Student: The target is a protease inhibitor, with this sequence: MTLHISCCRAARWLLATMMIFYGAITMASSLRLADPSELVGQWQLQQAAAPAEGCTLDLLHNAALGDGADCLSKWLGEAAVGWFPEPDGIAITGREGSKIIFFSRQKEGLYEARLKADGLIVLQRAAN

The starting minibinder is: ESIREEYERIFRLLEEVAEKGSGVDKIFAKRYLDRLEELGKKYFEEDDGEEYEKSEETMERWLEFLKQFIYKYKQQ

Folding the sequences together gives this model.
Amino acid sequence: MTLHISCCRAARWLLATMMIFYGAITMASSLRLADPSELVGQWQLQQAAAPAEGCTLDLLHNAALGDGADCLSKWLGEAAVGWFPEPDGIAITGREGSKIIFFSRQKEGLYEARLKADGLIVLQRAAN
Amino acid sequence: ESIREEYERIFRLLEEVAEKGSGVDKIFAKRYLDRLEELGKKYFEEDDGEEYEKSEETMERWLEFLKQFIYKYKQQ
């Protein structure tokens, strides 16, 4: 919420035509946030305390978890079956559809969540 | 447009996706409505609360995120 809202609406209308030509490329770049298709695919799950015992977690197009869901479920102590994106991370859902754990975005391709017992889980793109 | 006006507009658009959408769009829209309703209670009911600026920043991030989601839905 900046002061530019009070800027001339007529000027915005006229400048919008020119900005469509040059500004559209910039606006398209800034509109990348929270695209579900960018999250689909394979991720590496690791507990920070035991990184060698990680798993691969597959986020599917149909909002389901694929391979690795059993691994995550074991760590959580309840069934992890689905996912959905939020502005600041990725929510994991259980059989009843409620959010059971939340992976907070630390940077592109790196998310973290806390287990109940104070354990930290890391979710990274599989290339790591 | 005020934040309340934007919130109400996005809420109505999201309801349309939840009603008329299919597949993951419908699933996501229903989840986003729950989150937006919860956030709205915190933002509008706790205006003089301890973390008003944090709540406003959170609301703005959610509204921007949901506009992108709705925009992509409309382009299909």
């Amino acid at each position: 919420m900046t002061l530019h809202i009070s800027c001339c609406r007529a000027a915005r209308w006229l400048l919008a035509t020119m900005m469509i030509f040059y500004g559209a490329i910039t606006m398209a770049s800034s509109l990348r946030l929270a695209d579900p298709s960018e999250l689909v695919g394979q991720w590496q799950l690791q507990q920070a305390a035991a990184p060698a015992e990680g798993c691969t977690l597959d986020l599917l197009h149909n909002a389901a978890l694929g391979d690795g869901a059993d691994c995550l479920s074991k760590w959580l102590g309840e069934a992890a079956v689905g996912w959905f994106p939020e502005p600041d991370g990725i929510a994991i859902t259980g059989r009843e559809g409620s959010k059971i754990i939340f992976f907070s975005r630390q940077k592109e391709g790196l998310y973290e969540a806390r287990l109940k017992a104070d354990g930290l889980i890391v979710l990274q793109r599989a290339a790591n | 447009e005020s934040i309340r006006e934007e919130y109400e507009r996005i809420f109505r658009l999201l309801e349309e996706v939840a009603e008329k959408g299919s597949g993951v769009d419908k699933i996501f829209a229903k989840r986003y409505l729950d989150r937006l309703e919860e956030l709205g209670k915190k933002y509008f009911e706790e205006d003089d609360g301890e973390e008003y600026e944090k709540s406003e920043e959170t609301m703005e991030r959610w509204l921007e995120f949901l506009k992108q989601f709705i925009y992509k839905y409309k382009q299909q």

Tutor: All the structures and binding effects we discuss are computed, not measured in a laboratory.

Student: The first mutation is Lys72Arg, where the binder's lysine forms a salt bridge with target Asp35. What happens?

Tutor: Predicted binding is about the same, so the starting sequence remains the working design. Arginine rests against Asp35 without the bridge; keeping a positive charge nearby may be enough.

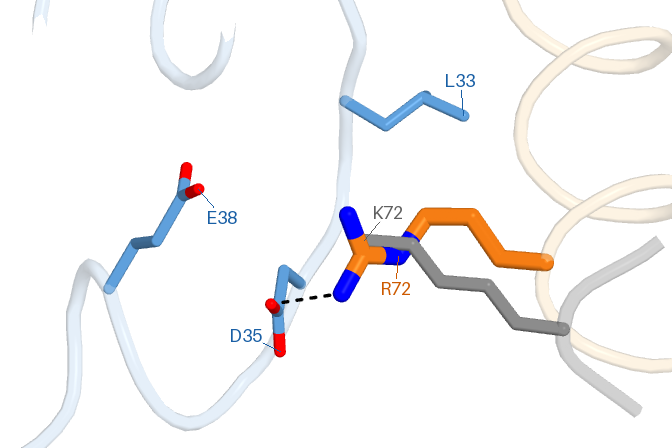
Lys72Arg, with the old side chain gray, the new one orange, and target Leu33, Asp35 and Glu38 blue. These views use one predicted model apiece and draw its polar contacts as dashes; the description keeps to bonds found in a majority of the models.

Student: What about Phe28Trp with Tyr32Asp? Both original rings touch target Phe84 and Pro85. Phe28 also reaches target Pro36 and Ala63, while Tyr32 hydrogen-bonds to Pro85's backbone.

Tutor: The modelled interaction gets far weaker, and the binder cannot be placed reliably. Tryptophan might crowd its site, or aspartate might suit the nonpolar surface poorly.

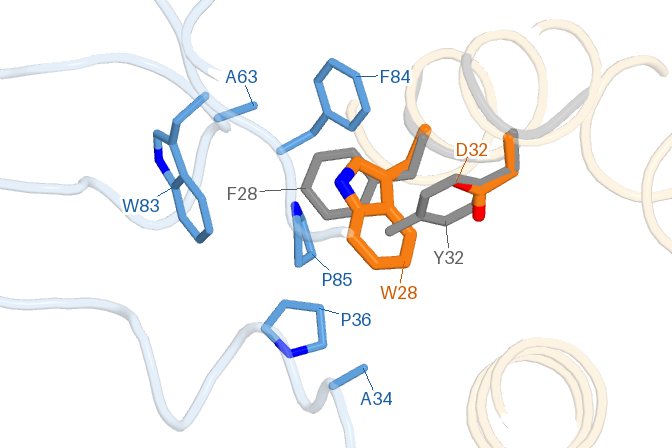
Phe28Trp and Tyr32Asp overlaid on the earlier pose, with target Pro36, Phe84 and Pro85.

Student: Binder Arg35 pairs with target Glu86 but lies near the target's positive Lys99. How does Arg35Ser fare?

Tutor: It ties in silico and is not kept. Serine only grazes Glu86, so losing an attraction may offset relieving a repulsion.

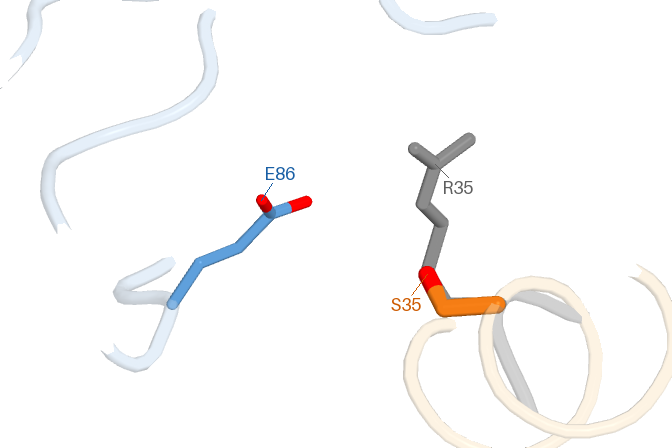
Arg35Ser beside target Glu86, with the old binder overlaid on the new pose.

Student: And Arg31Asn with Lys72Arg? Arg31 touches target Phe84 and Gly97, hydrogen-bonding to the latter's backbone, while Lys72 pairs with target Asp35.

Tutor: This is a better predicted binder and becomes the working design. Asn31 keeps only Phe84, Arg72 touches target Leu33 and Asp35, and binder Gln68 gains Leu33, though binder Arg35 loses its bridge. Since Lys72Arg alone changed little, Asn31 probably helps, at least in this pairing. The contacts don't clearly show why.

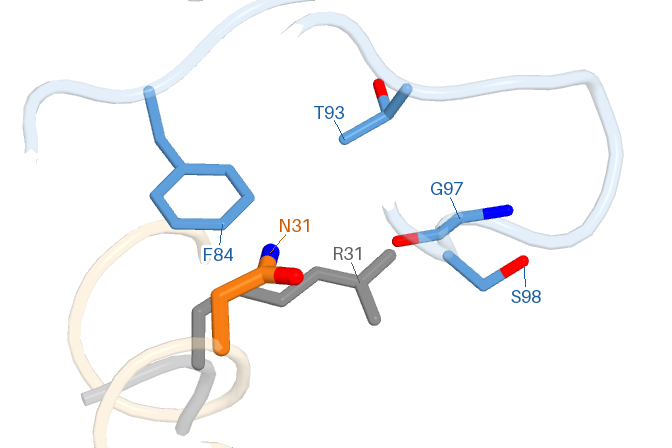
Arg31Asn with target Phe84, Thr93, Gly97 and Ser98.

Student: What does Tyr32Met do, replacing the residue that touches target Phe84 and bonds to Pro85's backbone?

Tutor: The design is predicted to bind far more weakly, with no dependable placement. Methionine is nonpolar, but lacks the ring and hydroxyl that probably hold tyrosine there.

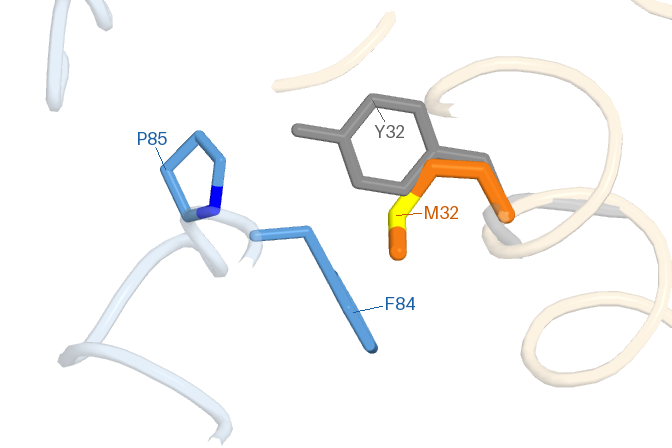
Tyr32Met overlaid on the earlier pose, with target Phe84 and Pro85.

Student: Binder Gln68 now lies against target Leu33. What about Gln68Glu?

Tutor: The prediction hardly moves, so glutamine stays. Glutamate just brushes target Leu31, with no evident partner for its charge. Binder Asn31 gains a hydrogen bond to target Gly97's backbone, while binder Arg72 leaves Leu33.

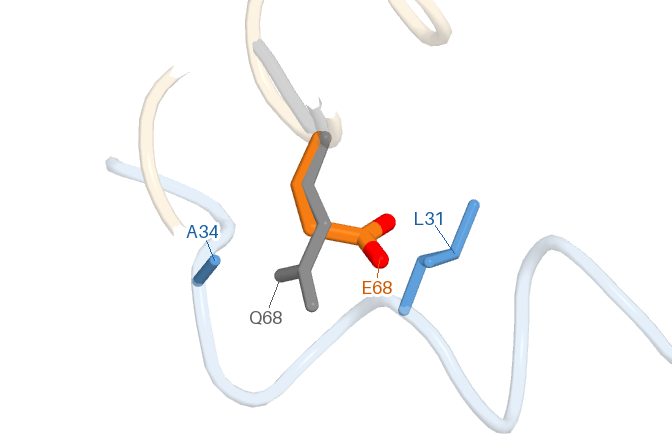
Gln68Glu near target Leu31 and Ala34, with the old binder overlaid on the new pose.

Student: Binder Phe65 touches target Ala34, Pro85, Glu86 and Pro87. How does Phe65Leu do?

Tutor: It greatly underperforms in silico, leaving the bound arrangement uncertain. Aromatic rings stack well against prolines, and leucine is probably too small to span this patch.

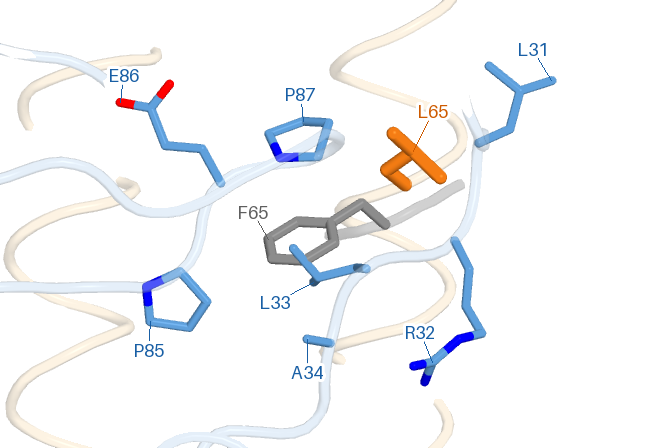
Phe65Leu with target Ala34, Pro85, Glu86 and Pro87.

Student: And Trp62Leu, where the tryptophan lies against target Glu86 and Pro87?

Tutor: That is a much poorer predicted binder, with no trustworthy pose. Leucine likely cannot replace the broad face that tryptophan offers this stretch.

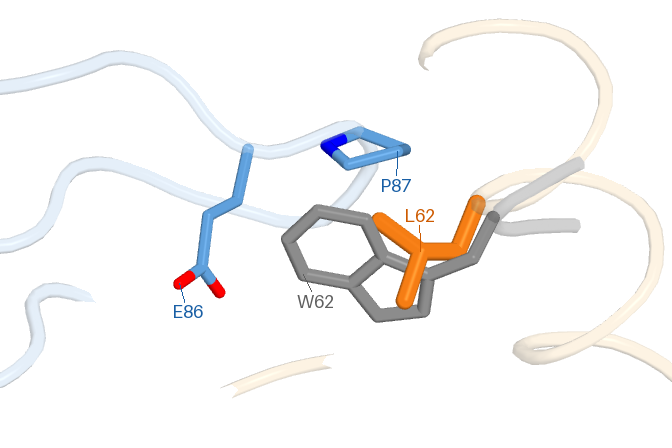
Trp62Leu beside target Glu86 and Pro87.

Student: Next is Asn31Lys with Glu64Lys. Asn31 touches target Phe84, and Glu64 has no consistent partner. What follows?

Tutor: The modelled interaction gets weaker, so both are dropped. Lys31 keeps Phe84 and hydrogen-bonds to target Gly97's backbone, while Lys64 skims target Leu31. These contacts don't explain the decline, and neither mutation can be singled out.

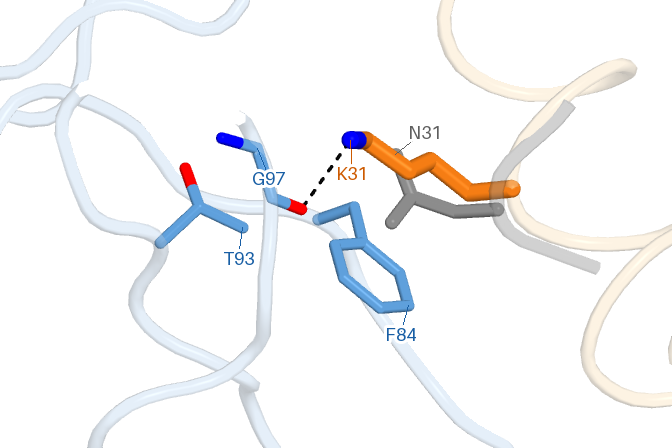
Asn31Lys with target Phe84, Thr93 and Gly97.

Student: What about Tyr32Leu, at the tyrosine that meets target Phe84 and Pro85's backbone?

Tutor: It is expected to be a far weaker binder, and its position on the target is unclear. As with methionine, a nonpolar side chain alone seems insufficient.

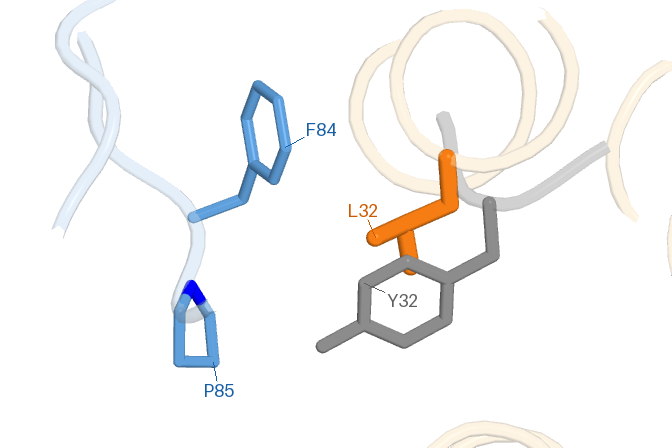
Tyr32Leu beside target Phe84 and Pro85.

Student: How about Val24Leu with Phe28Met? Val24 touches target Asn62, and Phe28 sits among target Pro36, Ala63, Trp83, Phe84 and Pro85.

Tutor: The pair underperforms in silico and is set aside. Leu24 reaches Pro36 and Ala63, but Met28 misses Ala63 and Trp83, and binder Tyr32 loses Phe84. Removing the ring may loosen this cluster, though either mutation could contribute.

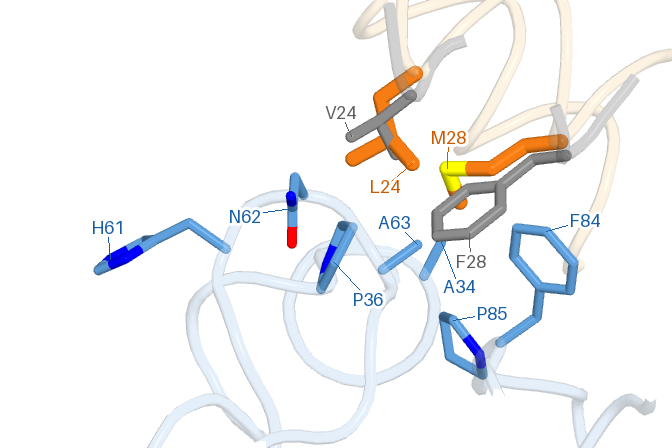
Phe28Met and Val24Leu with target Pro36, Asn62, Ala63, Phe84 and Pro85.

Student: What does Gln68Ala do, given that the glutamine touches target Leu33?

Tutor: This design is predicted to bind more tightly and becomes the working design. Ala68 nestles against target Ser30 and Leu31. Binder Tyr71 and Arg72 also reach Leu31, and Arg72 trades its Leu33 contact for a salt bridge with target Asp35. A small, helix-friendly residue probably lets this helix settle closer.

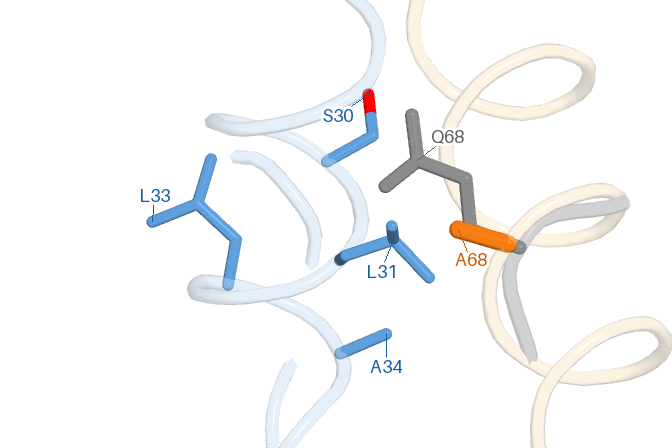
Gln68Ala with target Ser30, Leu31, Leu33 and Ala34.

Student: And Phe28Met alone? The ring currently touches target Pro36, Ala63, Phe84 and Pro85.

Tutor: The result is a poorer predicted binder, so phenylalanine stays. Methionine keeps the prolines but loses Ala63 and Phe84, suggesting that the ring fills this site more completely.

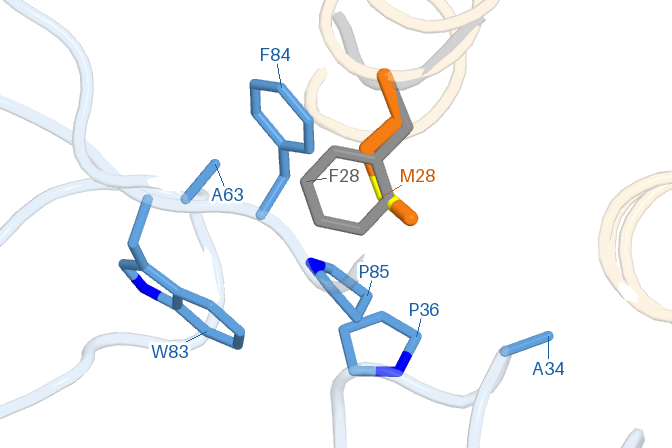
Phe28Met among target Pro36, Ala63, Phe84 and Pro85.

Student: What about Ile27Leu with Tyr32Met? Ile27 only brushes target Asn62, while Tyr32 lies against target Phe84 and Pro85 and makes its backbone hydrogen bond.

Tutor: The modelled interaction gets much weaker. Leu27 reaches Phe84, but Met32 merely grazes Pro85. Binder Phe28 loses target Pro36 and Ala63, and binder Arg72 swaps its bridge for a hydrogen bond to target Ala34's backbone. Earlier designs make the missing tyrosine the likelier cause.

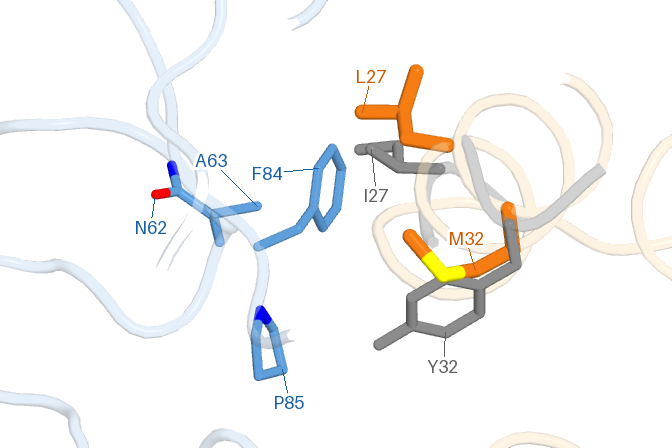
Tyr32Met and Ile27Leu with target Asn62, Ala63, Phe84 and Pro85.

Student: How does Tyr32Met fare alone in this working design, starting from those same tyrosine contacts?

Tutor: It too is expected to be a far weaker binder. Methionine touches target Phe84 without the hydrogen bond, and binder Phe28 loses target Ala63 and Phe84. Tyrosine may therefore help seat its neighbouring ring.

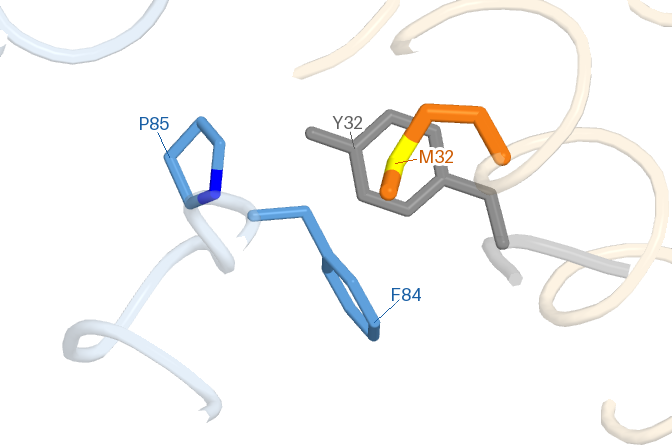
Tyr32Met beside target Phe84 and Pro85.

Student: And Arg61Ser with Phe65Tyr? Arg61 forms a salt bridge with target Asp88, and Phe65 touches target Leu33, Ala34 and Pro85 through Pro87.

Tutor: That design heavily underperforms in silico, and no reliable complex emerges. Losing the bridge or burying a new hydroxyl could be responsible, but the two can't be separated here.

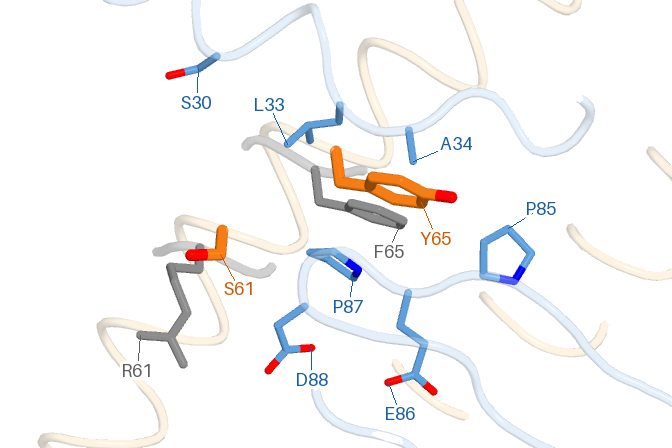
Phe65Tyr and Arg61Ser with target Leu33, Ala34, Pro85, Pro87 and Asp88.

Student: What of Arg61Tyr with Ala68Gly? Arg61 pairs with target Asp88, and Ala68 touches target Ser30 and Leu31.

Tutor: Together they give a far poorer predicted binder. Tyr61 meets target Pro87 instead, Gly68 scarcely reaches Leu31, and binder Tyr71 and Arg72 lose Leu31. The bridges to target Asp88 and Asp35 both disappear. Lost charge pairing and a more flexible helix may each contribute.

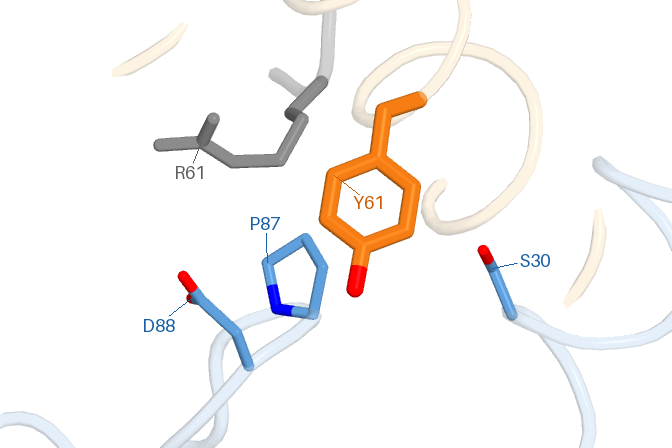
Arg61Tyr with target Ser30, Pro87 and Asp88.

Student: How about Arg35Ser with Thr58Lys? Arg35 sits near target Lys99, and Thr58 has no regular contact.

Tutor: Predicted binding is essentially unchanged, and neither is kept. Ser35 lightly touches target Glu86 and Lys99, Lys58 finds no steady partner, and binder Arg72 loses target Leu31. Both mutated positions appear peripheral.

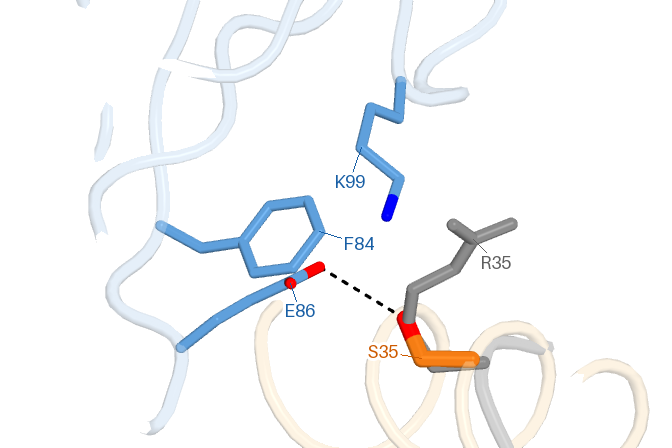
Arg35Ser with target Phe84, Glu86 and Lys99.

Student: And Tyr32Met with Tyr52Gly? Tyr32 engages target Phe84 and Pro85, while Tyr52 has no steady contact with the target.

Tutor: This design is predicted to bind much more weakly and cannot be positioned with confidence. Tyr32Met alone already causes a large drop, so any added cost of glycine in the helix is unknown.

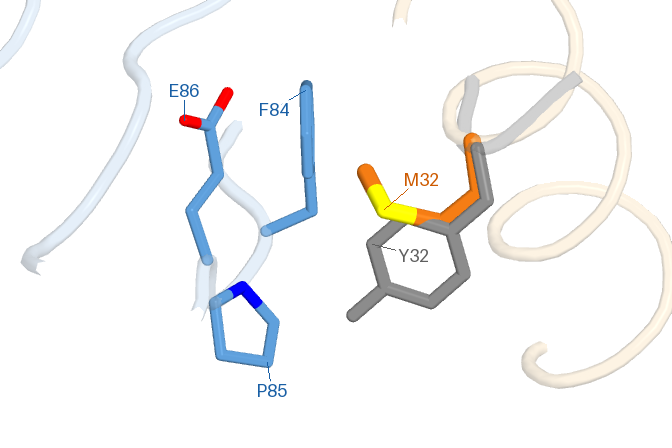
Tyr32Met overlaid on the earlier pose, with target Phe84, Pro85 and Glu86.

Student: Which design comes out best overall?

Tutor: The working design carrying Arg31Asn, Gln68Ala and Lys72Arg. It is expected to be a far stronger binder than the start, and its interface is modelled with confidence.

Its sequence is: ESIREEYERIFRLLEEVAEKGSGVDKIFAKNYLDRLEELGKKYFEEDDGEEYEKSEETMERWLEFLKAFIYRYKQQ

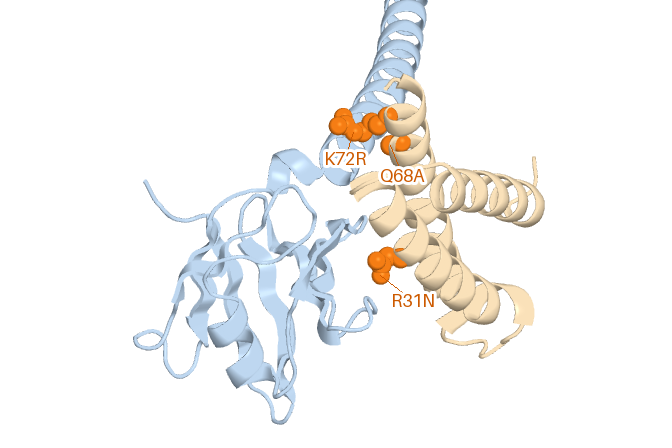
The final complex, with the target pale blue, the binder pale orange, and Arg31Asn, Gln68Ala and Lys72Arg as orange spheres.

Student: So what does this target want from a binder?

Tutor: The predictions favor aromatic side chains on two binder helices, covering the target from Phe84 to Pro87. Binder Phe28 spans target Pro36, Ala63, Phe84 and Pro85, while Tyr32 adds a ring and a hydrogen bond to Pro85's backbone. Binder Trp62 and Phe65 cover target Glu86 and Pro87. Avoid replacing these rings with leucine or methionine: every such swap tried weakens predicted binding.

Around that core, the predictions favor a small alanine at binder position 68, against target Ser30 and Leu31, and asparagine at 31 alongside Arg72. Positive side chains at binder positions 61 and 72 complement target Asp88 and Asp35, although Arg61 is never changed alone. Binder position 35 tolerates serine. Treat Trp28, Asp32, Tyr65 and Gly68 in the binder with caution, since each appears only in a double mutant with much weaker predicted binding.